# One nanobody, one SnoaL-like domain: reading an interface mutant by mutant

Let's begin with a glutamate. It sits near the end of a helix on our target, a SnoaL-like domain-containing protein, and it is the one acidic residue in a helical patch otherwise made of proline, threonine, alanine and methionine. Here is the target, which may be one domain of a longer protein: MSLYAKIKAAEDSRDVDAYLACLHDDFVFVRHQSGTEVTKAEWAPTVTAMMESSALEISKQRCLYENDDIMIEHQFMKFADGTSEAVLVVNHIKDGKIIRVETGATPIK

Our binder is a nanobody, a single antibody domain that grips mainly through three loops, CDR1 to CDR3. This is the starting template: QVQLVESGGGLVQPGRSLRLSCAASGYSVSEGGDAWYRQAPGKQRELVASISEKGTILYADSVKGRFTISRDNGKNTVYLQMNSLKPEDTAVYYCNVILIDYWGQGTQVTVSS

Backbone model:
Amino acid sequence: MSLYAKIKAAEDSRDVDAYLACLHDDFVFVRHQSGTEVTKAEWAPTVTAMMESSALEISKQRCLYENDDIMIEHQFMKFADGTSEAVLVVNHIKDGKIIRVETGATPIK
Amino acid sequence: QVQLVESGGGLVQPGRSLRLSCAASGYSVSEGGDAWYRQAPGKQRELVASISEKGTILYADSVKGRFTISRDNGKNTVYLQMNSLKPEDTAVYYCNVILIDYWGQGTQVTVSS
Repeated sequence: MSLYAKIKAAEDSRDVDAYLACLHDDFVFVRHQSGTEVTKAEWAPTVTAMMESSALEISKQRCLYENDDIMIEHQFMKFADGTSEAVLVVNHIKDGKIIRVETGATPIK
Repeated sequence: QVQLVESGGGLVQPGRSLRLSCAASGYSVSEGGDAWYRQAPGKQRELVASISEKGTILYADSVKGRFTISRDNGKNTVYLQMNSLKPEDTAVYYCNVILIDYWGQGTQVTVSS
């Protein structure tokens, strides 16, 4: 099963533990605006919030590319405050797990 | 627009308790995840506790068993009950709406004899 397939299965079942198991112990999320990195432990509340949210809508999710080193996905997200974004997600892979995430988001007005 | 107003901070002696409140407007606390962070002088802001839409709660190891996060949907408010306060808990405490990354202005908590 591909890493994308494991991630999508966890998201579809809203399984926080399964999603976090796909993340490398040294995982970081890159915050471009501040130039800082968020550790796995600090990212877990965001994962929980996304998986459990009734207001967050994700649509047209697809895997654009995947190999042993990288997985790229694109999706649309609608948030609880009514704002929407088109989001490109770059997942760097190490040892079959996501070790680094970078995103690009285009606001949709 | 989302607004978050923290209150309940102050100066207290070690071993005492404080209850922080985060009153929200323009956003329903029942529909998303909320968190408390703190930042001591010269330190990075760190997660203290979070509560998700479905009520899943996470605590930093340093506060487990002493702090309790809770939510009152009727008052649209998130709370942080801080018991057995230590000098190391001295910081500005911020509330945060996780998915849209909104922050309050912060409330100072000082634990000193």

Numbering simply runs along each chain as shown. The glutamate is the target's E52. Every structure and every binding effect described here comes out of a computer model; none has been measured at the bench.

In the starting model, CDR2 surrounds E52: S52 and T56 hydrogen-bond to it, and K54 lies against it. E53 reaches the target's S53 and S54 next door. L47, S50 and L58 rest on P45, while CDR3 brings I98, L99 and I100 to the helix and to D81. Each mutant below is compared with the template of the moment.

## 1. E53H with I100K

This mutant carries two substitutions, E53H in CDR2 and I100K in CDR3. Together they are predicted to be damaging, and the template stays as it is. E53 was hydrogen-bonding to the target's S54, both side chain and backbone, and touching S53; I100 was resting on D81. The model places neither new side chain reliably. A lysine near an aspartate sounds attractive, but the pair also gives up an acid and a greasy residue, which may cost more. We can't divide the blame.

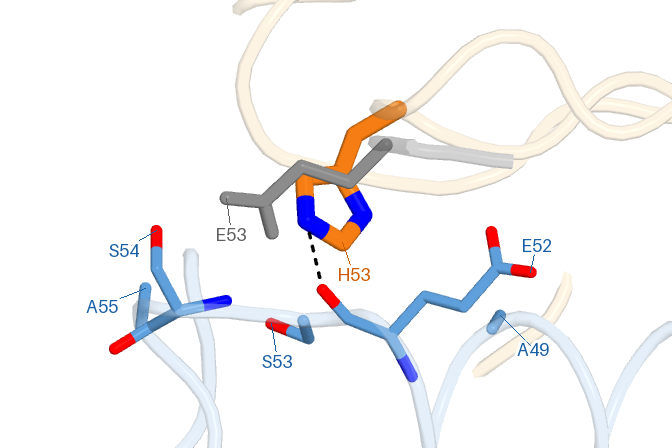
Close-up of E53H, with the old side chain gray, the new one orange, and the target's A49, E52, S53, S54 and A55 blue. Here and below, any dashes link polar atoms that lie close in one sampled model; the description keeps to bonds found in a majority of the models.

## 2. E53Y

Now a single substitution at the same CDR2 position, E53Y. It is predicted to be damaging, so the template is unchanged. The glutamate's hydrogen bonds to S54 and its contact with S53 are what is at stake, and the model offers no trustworthy position for the tyrosine. My inference is that a large aromatic ring is a poor replacement for a compact acid beside two small, polar serines.

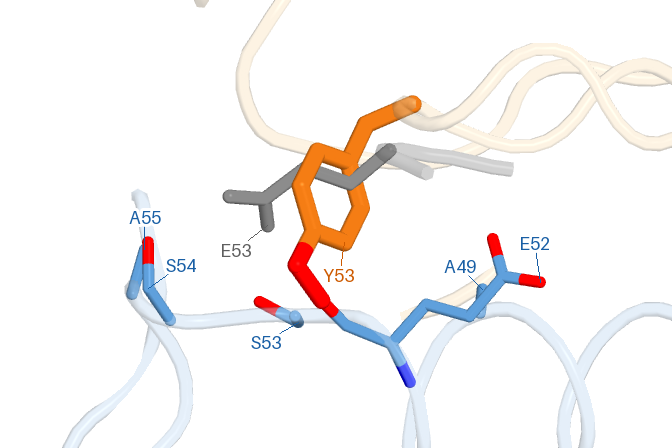
E53Y in close-up, drawn with the target's A49, E52, S53, S54 and A55.

## 3. L58V with L99V

Here two leucines are trimmed: L58V at the end of CDR2 and L99V in CDR3. The pair is predicted to be tolerated, with no real change either way, and it is not carried forward. V58 keeps P45 but loses A44; V99 keeps M50 but loses A49. Elsewhere, S50 and I98 let go of P45 and K54 loses its backbone hydrogen bond to E52, while E31 gains one to the target's S53 and S52 now touches E52. Valine is smaller than leucine, which probably explains the shorter reach; the gains may offset it.

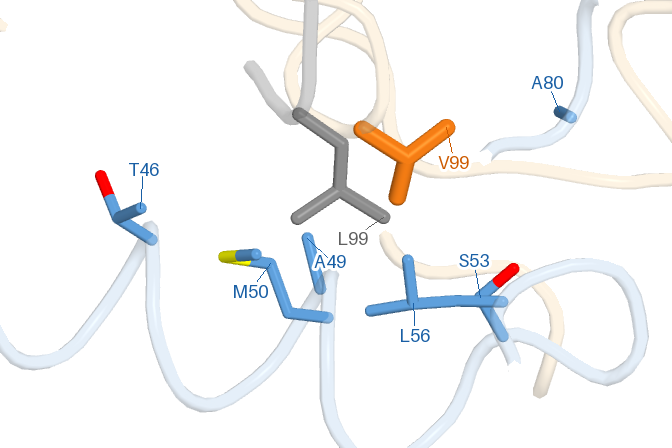
The L99V substitution up close, with the target's T46, A49, M50, S53, L56 and A80.

## 4. L58I

Position 58 again, this time alone: L58I, a swap between two side chains of equal size and different shape. It is predicted to be strongly advantageous, and I58 joins the template. Yet I58 touches the same two target residues as the leucine did, A44 and P45. Nearby, S52 adds a contact with E52 and K54 loses its backbone hydrogen bond to that residue. These contacts don't account for so large a gain, and I'd rather say so than invent a reason.

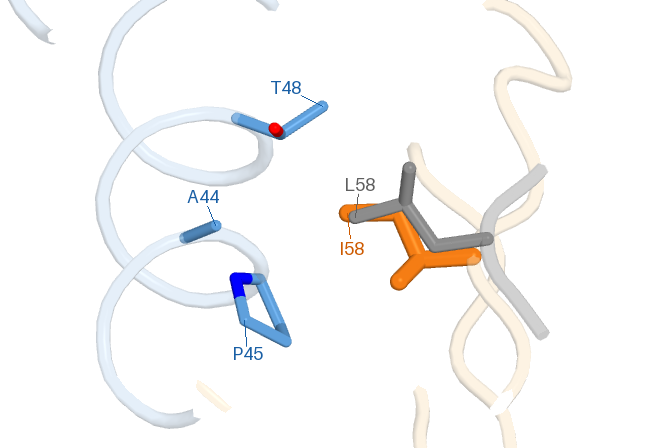
Close-up of L58I beside the target's A44, P45 and T48.

## 5. I58Y

The new isoleucine is tested at once with I58Y. This substitution is predicted to be damaging, and I58 stays. On paper, the tyrosine looks generous: it holds A44 and P45, then adds both contact and a hydrogen bond with T48. So counting interactions would mislead us here. A plausible inference is that the bulkier, more polar side chain fits this greasy edge less comfortably, and that one extra hydrogen bond doesn't repay the cost.

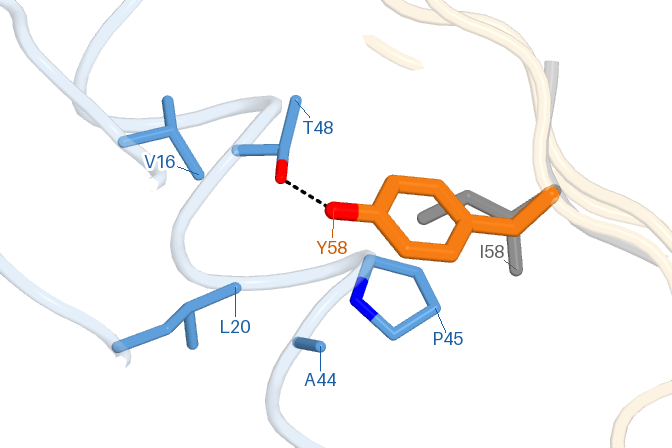
I58Y in close-up, with V16, L20, A44, P45 and T48 of the target.

## 6. I98Q

We move to CDR3, where I98 lies over the helix against P45, T46 and A49. The substitution is I98Q, and it is predicted to be damaging; the template keeps its isoleucine. Q98 retains only A49, and I58 drops its contact with A44 as well. The likely reason is polarity: glutamine brings an amide to a spot where the isoleucine was meeting proline and alanine, and the model shows no new hydrogen bond in return.

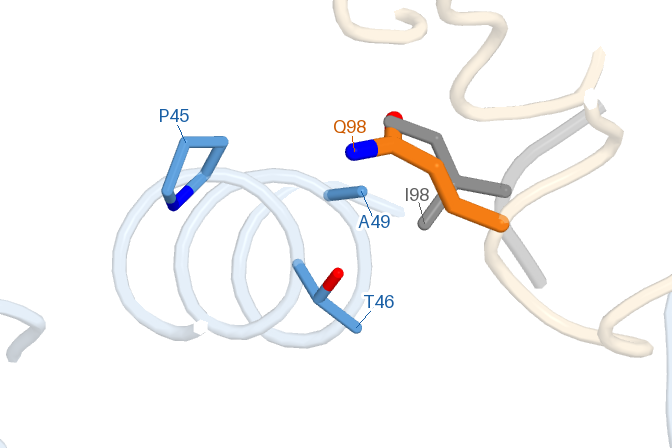
A close view of I98Q and the target's P45, T46 and A49.

## 7. G33R

Next comes CDR1, with G33R. The substitution is predicted to be strongly damaging, and the glycine remains. G33 has no side chain and only just grazes the target's A49, so there was little contact to lose. What changes is size and charge: arginine is long and positive, and the model can't settle on where it goes. Probably there is simply not enough room for it this close to the helix.

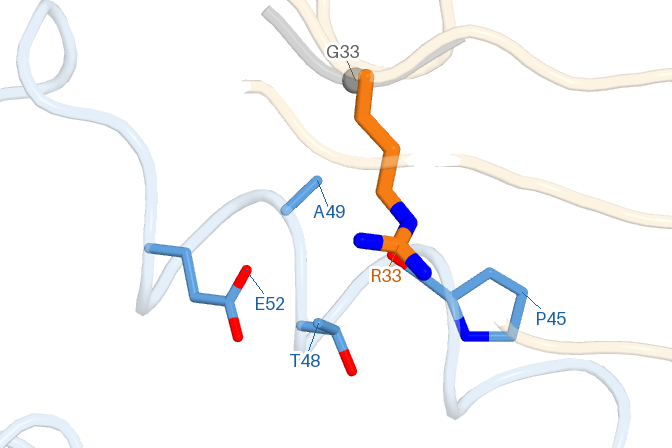
Close-up of G33R, showing the target's P45, T48, A49 and E52.

## 8. T56A with L99I

Two loops change in this mutant: T56A in CDR2 and L99I in CDR3. The combination is predicted to be strongly damaging, so neither substitution is kept. T56 was touching T48 and hydrogen-bonding to E52; L99 was covering A49 and M50. The model gives no reliable placement for either replacement. Alanine cannot make the threonine's side-chain hydrogen bond, which is a reasonable suspicion, but this mutant alone cannot tell us which substitution does the harm.

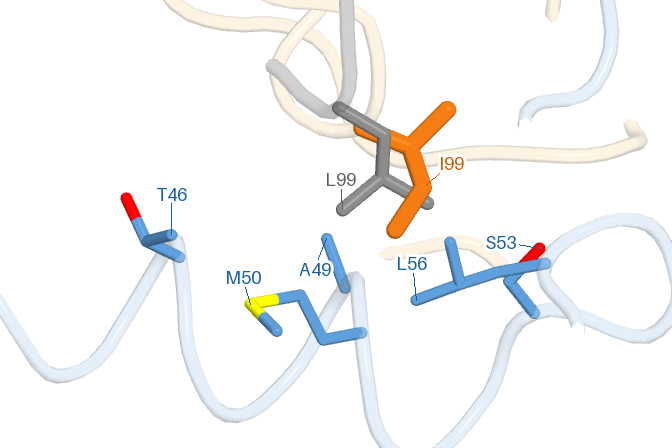
The L99I substitution in close-up, with T46, A49, M50, S53 and L56 of the target.

## 9. I100T

Further along CDR3, I100 now leans on the target's F79 as well as D81. The substitution is I100T, predicted to be strongly damaging, and the template holds. No dependable position emerges for the threonine. Threonine is smaller and more polar than isoleucine, so I infer that it covers the aromatic F79 less well; whatever it might offer D81 doesn't appear to compensate.

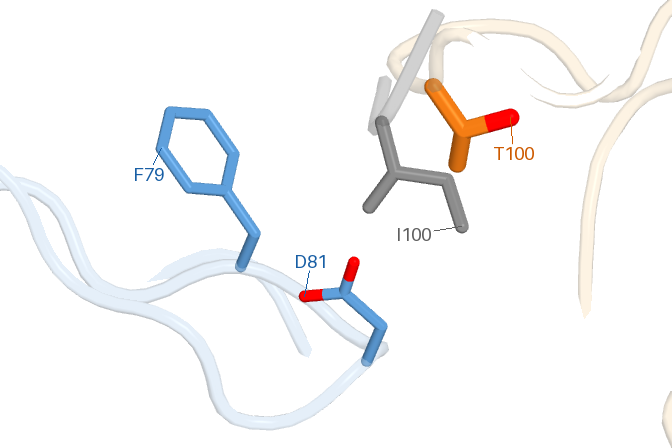
I100T close up, with the target's F79 and D81.

## 10. S52R with L99N

This mutant pairs S52R in CDR2 with L99N in CDR3. Together they are predicted to be strongly damaging, and the template is unchanged. S52 was hydrogen-bonding to E52 and lying against it, while L99 sat on A49 and M50. An arginine facing a glutamate is a classic attraction, yet the model finds no convincing arrangement for it, or for N99. One inference is that a polar asparagine suits the greasy A49 and M50 poorly, though the arginine's bulk could matter just as much.

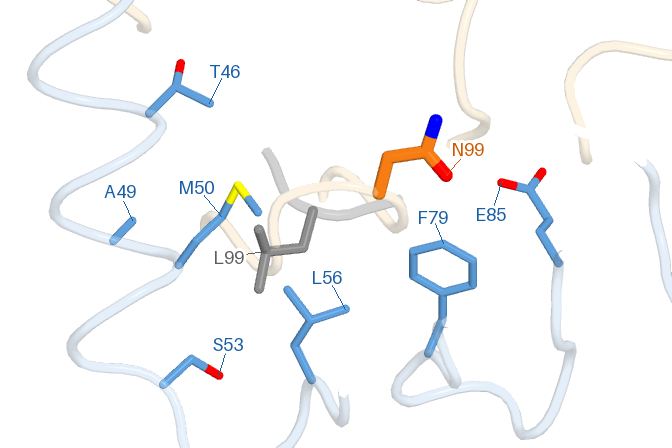
Close-up of L99N among the target's T46, A49, M50, S53, L56, F79 and E85.

## 11. E53Q with T56I

Both substitutions fall in CDR2: E53Q and T56I. The result is predicted to be strongly damaging, and the template stays. This time the model does show us the new contacts. Q53 loses S53 and S54 entirely, keeping only a backbone hydrogen bond to E52. I56 still touches T48 but no longer hydrogen-bonds to E52. K54 regains its backbone hydrogen bond to E52 and L47 finds E42, while S52 loses its contact with E52. Losing side-chain hydrogen bonds at both positions probably hurts, in shares we can't assign.

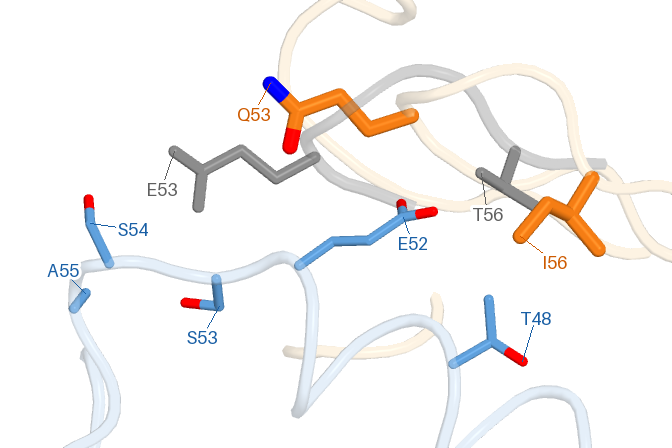
E53Q and T56I in close-up, with T48, E52, S53, S54 and A55 of the target.

## 12. K54Y

K54 is the CDR2 lysine lying against E52, and the substitution is K54Y. It is predicted to be strongly damaging, so the lysine stays. The tyrosine has no confident placement in the model. Charge gives the simplest inference: a positive side chain beside the target's glutamate is favorable, and tyrosine, being neutral, gives that up.

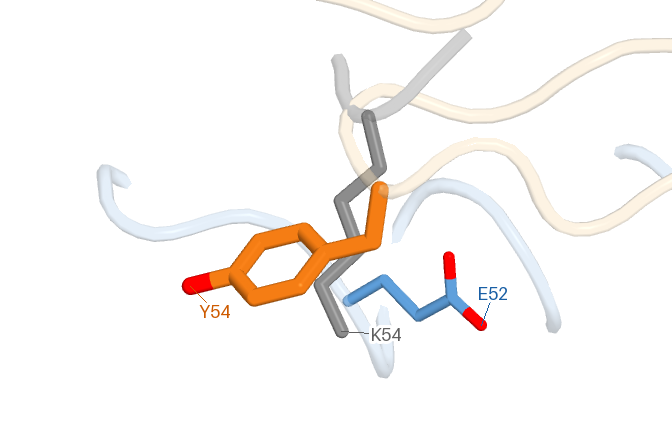
Close-up of K54Y next to the target's E52.

## 13. E53Y

We have met E53Y before; now it is tried on the template that carries I58. It is again predicted to be damaging, this time strongly, and E53 is retained. The contacts at risk are the same, S53 and the hydrogen bonds to S54, and the tyrosine again lacks a settled position. The earlier inference still serves: a bulky ring replaces a small acid that was well matched to polar serines.

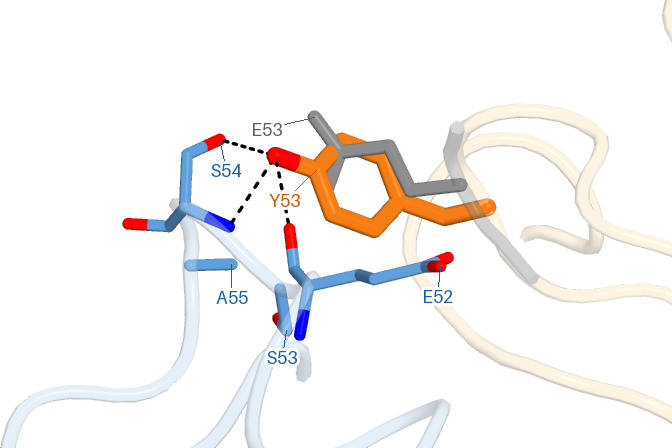
A second E53Y close-up, with the target's E52, S53, S54 and A55.

## 14. I58V

Back to position 58 with I58V, which removes a single carbon from the template's isoleucine. The substitution is predicted to be strongly damaging, and I58 stays. The isoleucine was touching A44 and P45; the model has no firm placement for the valine. Since valine is the smaller of two similarly branched side chains, lost greasy surface is a fair inference, although the size of the effect is surprising for so small a change.

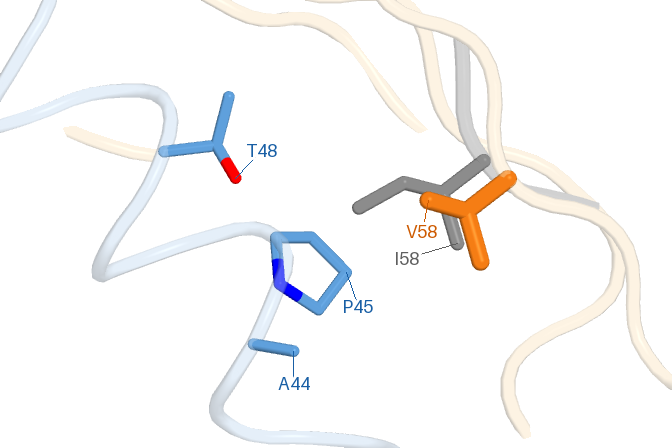
I58V in close view, with A44, P45 and T48 of the target.

## 15. S52T

Now S52 alone, with the substitution S52T. It is predicted to be strongly damaging, and the serine remains in the template. The contact picture argues the other way: T52 keeps the hydrogen bond to E52, still lies against it, and adds T48 and A49. Only I58's contact with A44 disappears. Perhaps the extra methyl group crowds this spot against the helix, but the contacts themselves do not show why the penalty is large.

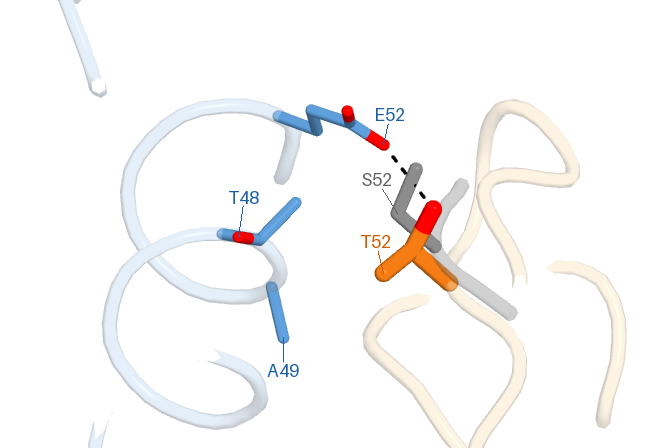
Close-up of S52T with the target's T48, A49 and E52.

## 16. S52A

The same CDR2 position now loses its hydroxyl: S52A. This substitution is predicted to be advantageous, and A52 enters the template. The direct hydrogen bond to E52 is gone, though A52 still touches E52 and adds T48. Around it, E53 now contacts E52 and K54 recovers its backbone hydrogen bond there, while I58 again loses A44. I infer that a small, nonpolar side chain sits easily against the helix, and that neighbors keep E52 well satisfied.

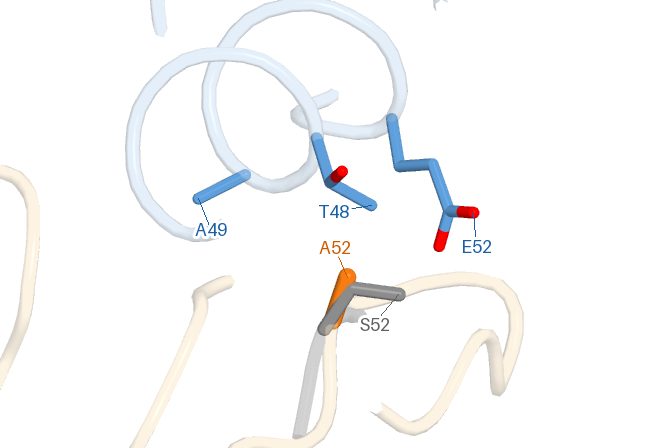
S52A up close, beside T48, A49 and E52 of the target.

## 17. I98L with D101N

Two CDR3 substitutions arrive together, I98L and D101N. The pair is predicted to be advantageous, and both are carried forward. Where I98 met T46 and A49, L98 meets P45 and A49. D101 had only the faintest contact with the target's R31; N101 now rests against it. E31 in CDR1 also gains a backbone hydrogen bond to S53 and a contact with A55. Leucine keeps position 98 greasy, which plausibly helps, but neither substitution can claim the gain for itself.

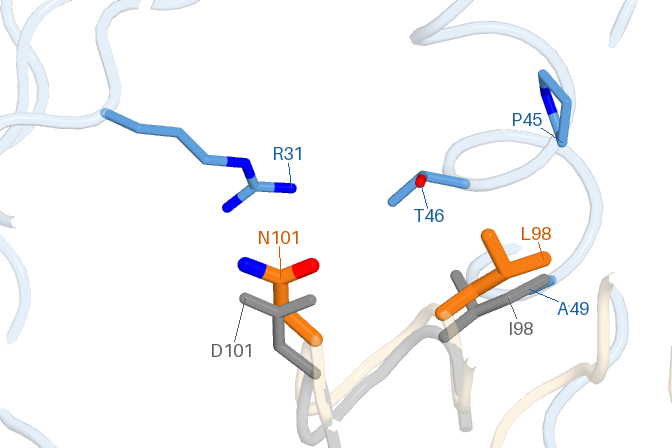
Close-up of I98L and D101N, with the target's R31, P45, T46 and A49.

## 18. L99I

L99I returns, now alone and on a template with A52, L98 and N101. It is predicted to be advantageous, and I99 is kept. L99 was touching A49, M50 and L56; I99 holds all three and adds F79. More greasy contact is the natural inference. This also makes T56A the likelier culprit in mutant 8, though the templates differ, so that remains a suspicion.

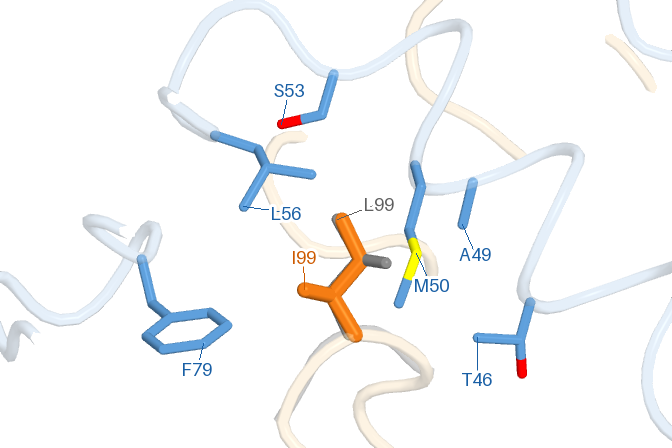
L99I in close-up, with T46, A49, M50, S53, L56 and F79 of the target.

## 19. T56R

Last, CDR2's T56 is replaced on its own: T56R. The substitution is predicted to be strongly damaging, and the threonine stays. R56 does find a salt bridge with the target's D17 and touches V16 and T48, but it gives up the hydrogen bond to E52, and N101 loses R31. Presumably the long, charged side chain disturbs more than its new partner repays.

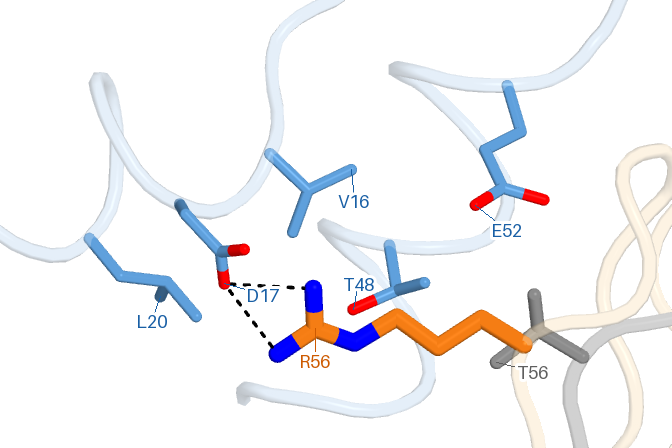
Close-up of T56R, with the target's V16, D17, L20, T48 and E52.

## Where the template ends up

The final template, the best design overall, carries L58I, S52A, I98L, D101N and L99I, and is predicted to be far better than the start: QVQLVESGGGLVQPGRSLRLSCAASGYSVSEGGDAWYRQAPGKQRELVASIAEKGTIIYADSVKGRFTISRDNGKNTVYLQMNSLKPEDTAVYYCNVLIINYWGQGTQVTVSS

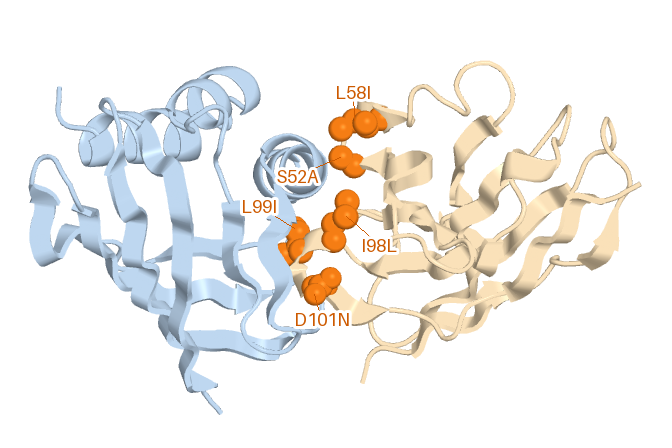
The whole final complex, target pale blue and binder pale orange, with side chains that differ from the start as orange spheres.

## What this target wants from a binder

The predictions favor a binder that treats this site as a greasy helix with a polar end. Over P45, A49, M50, L56 and F79, they favor nonpolar side chains. Isoleucine is the best choice seen at position 58, where valine and tyrosine both fall short of it. Position 99 favors isoleucine in the final setting, and position 100 does best with its original isoleucine. At 98, glutamine is disfavored, while leucine looks good, with the caveat that it came with D101N. That asparagine, near R31, is promising but untested alone.

Around E52, S53 and S54, the predictions favor keeping CDR2's polar set: E53 for the serines, K54 for its charge beside E52, and T56 for its hydrogen bond. No replacement tried at these three positions helps, though some were tested only in pairs. Position 52 is the exception, favoring a small alanine over serine or threonine, and G33 is best left without a side chain.

What to avoid, then, is bulk or charge pushed against the helix, and polar groups placed over its greasy face. Be wary, too, of an added hydrogen bond or salt bridge taken as proof of improvement: I58Y and T56R each gain one, and both are predicted to be damaging.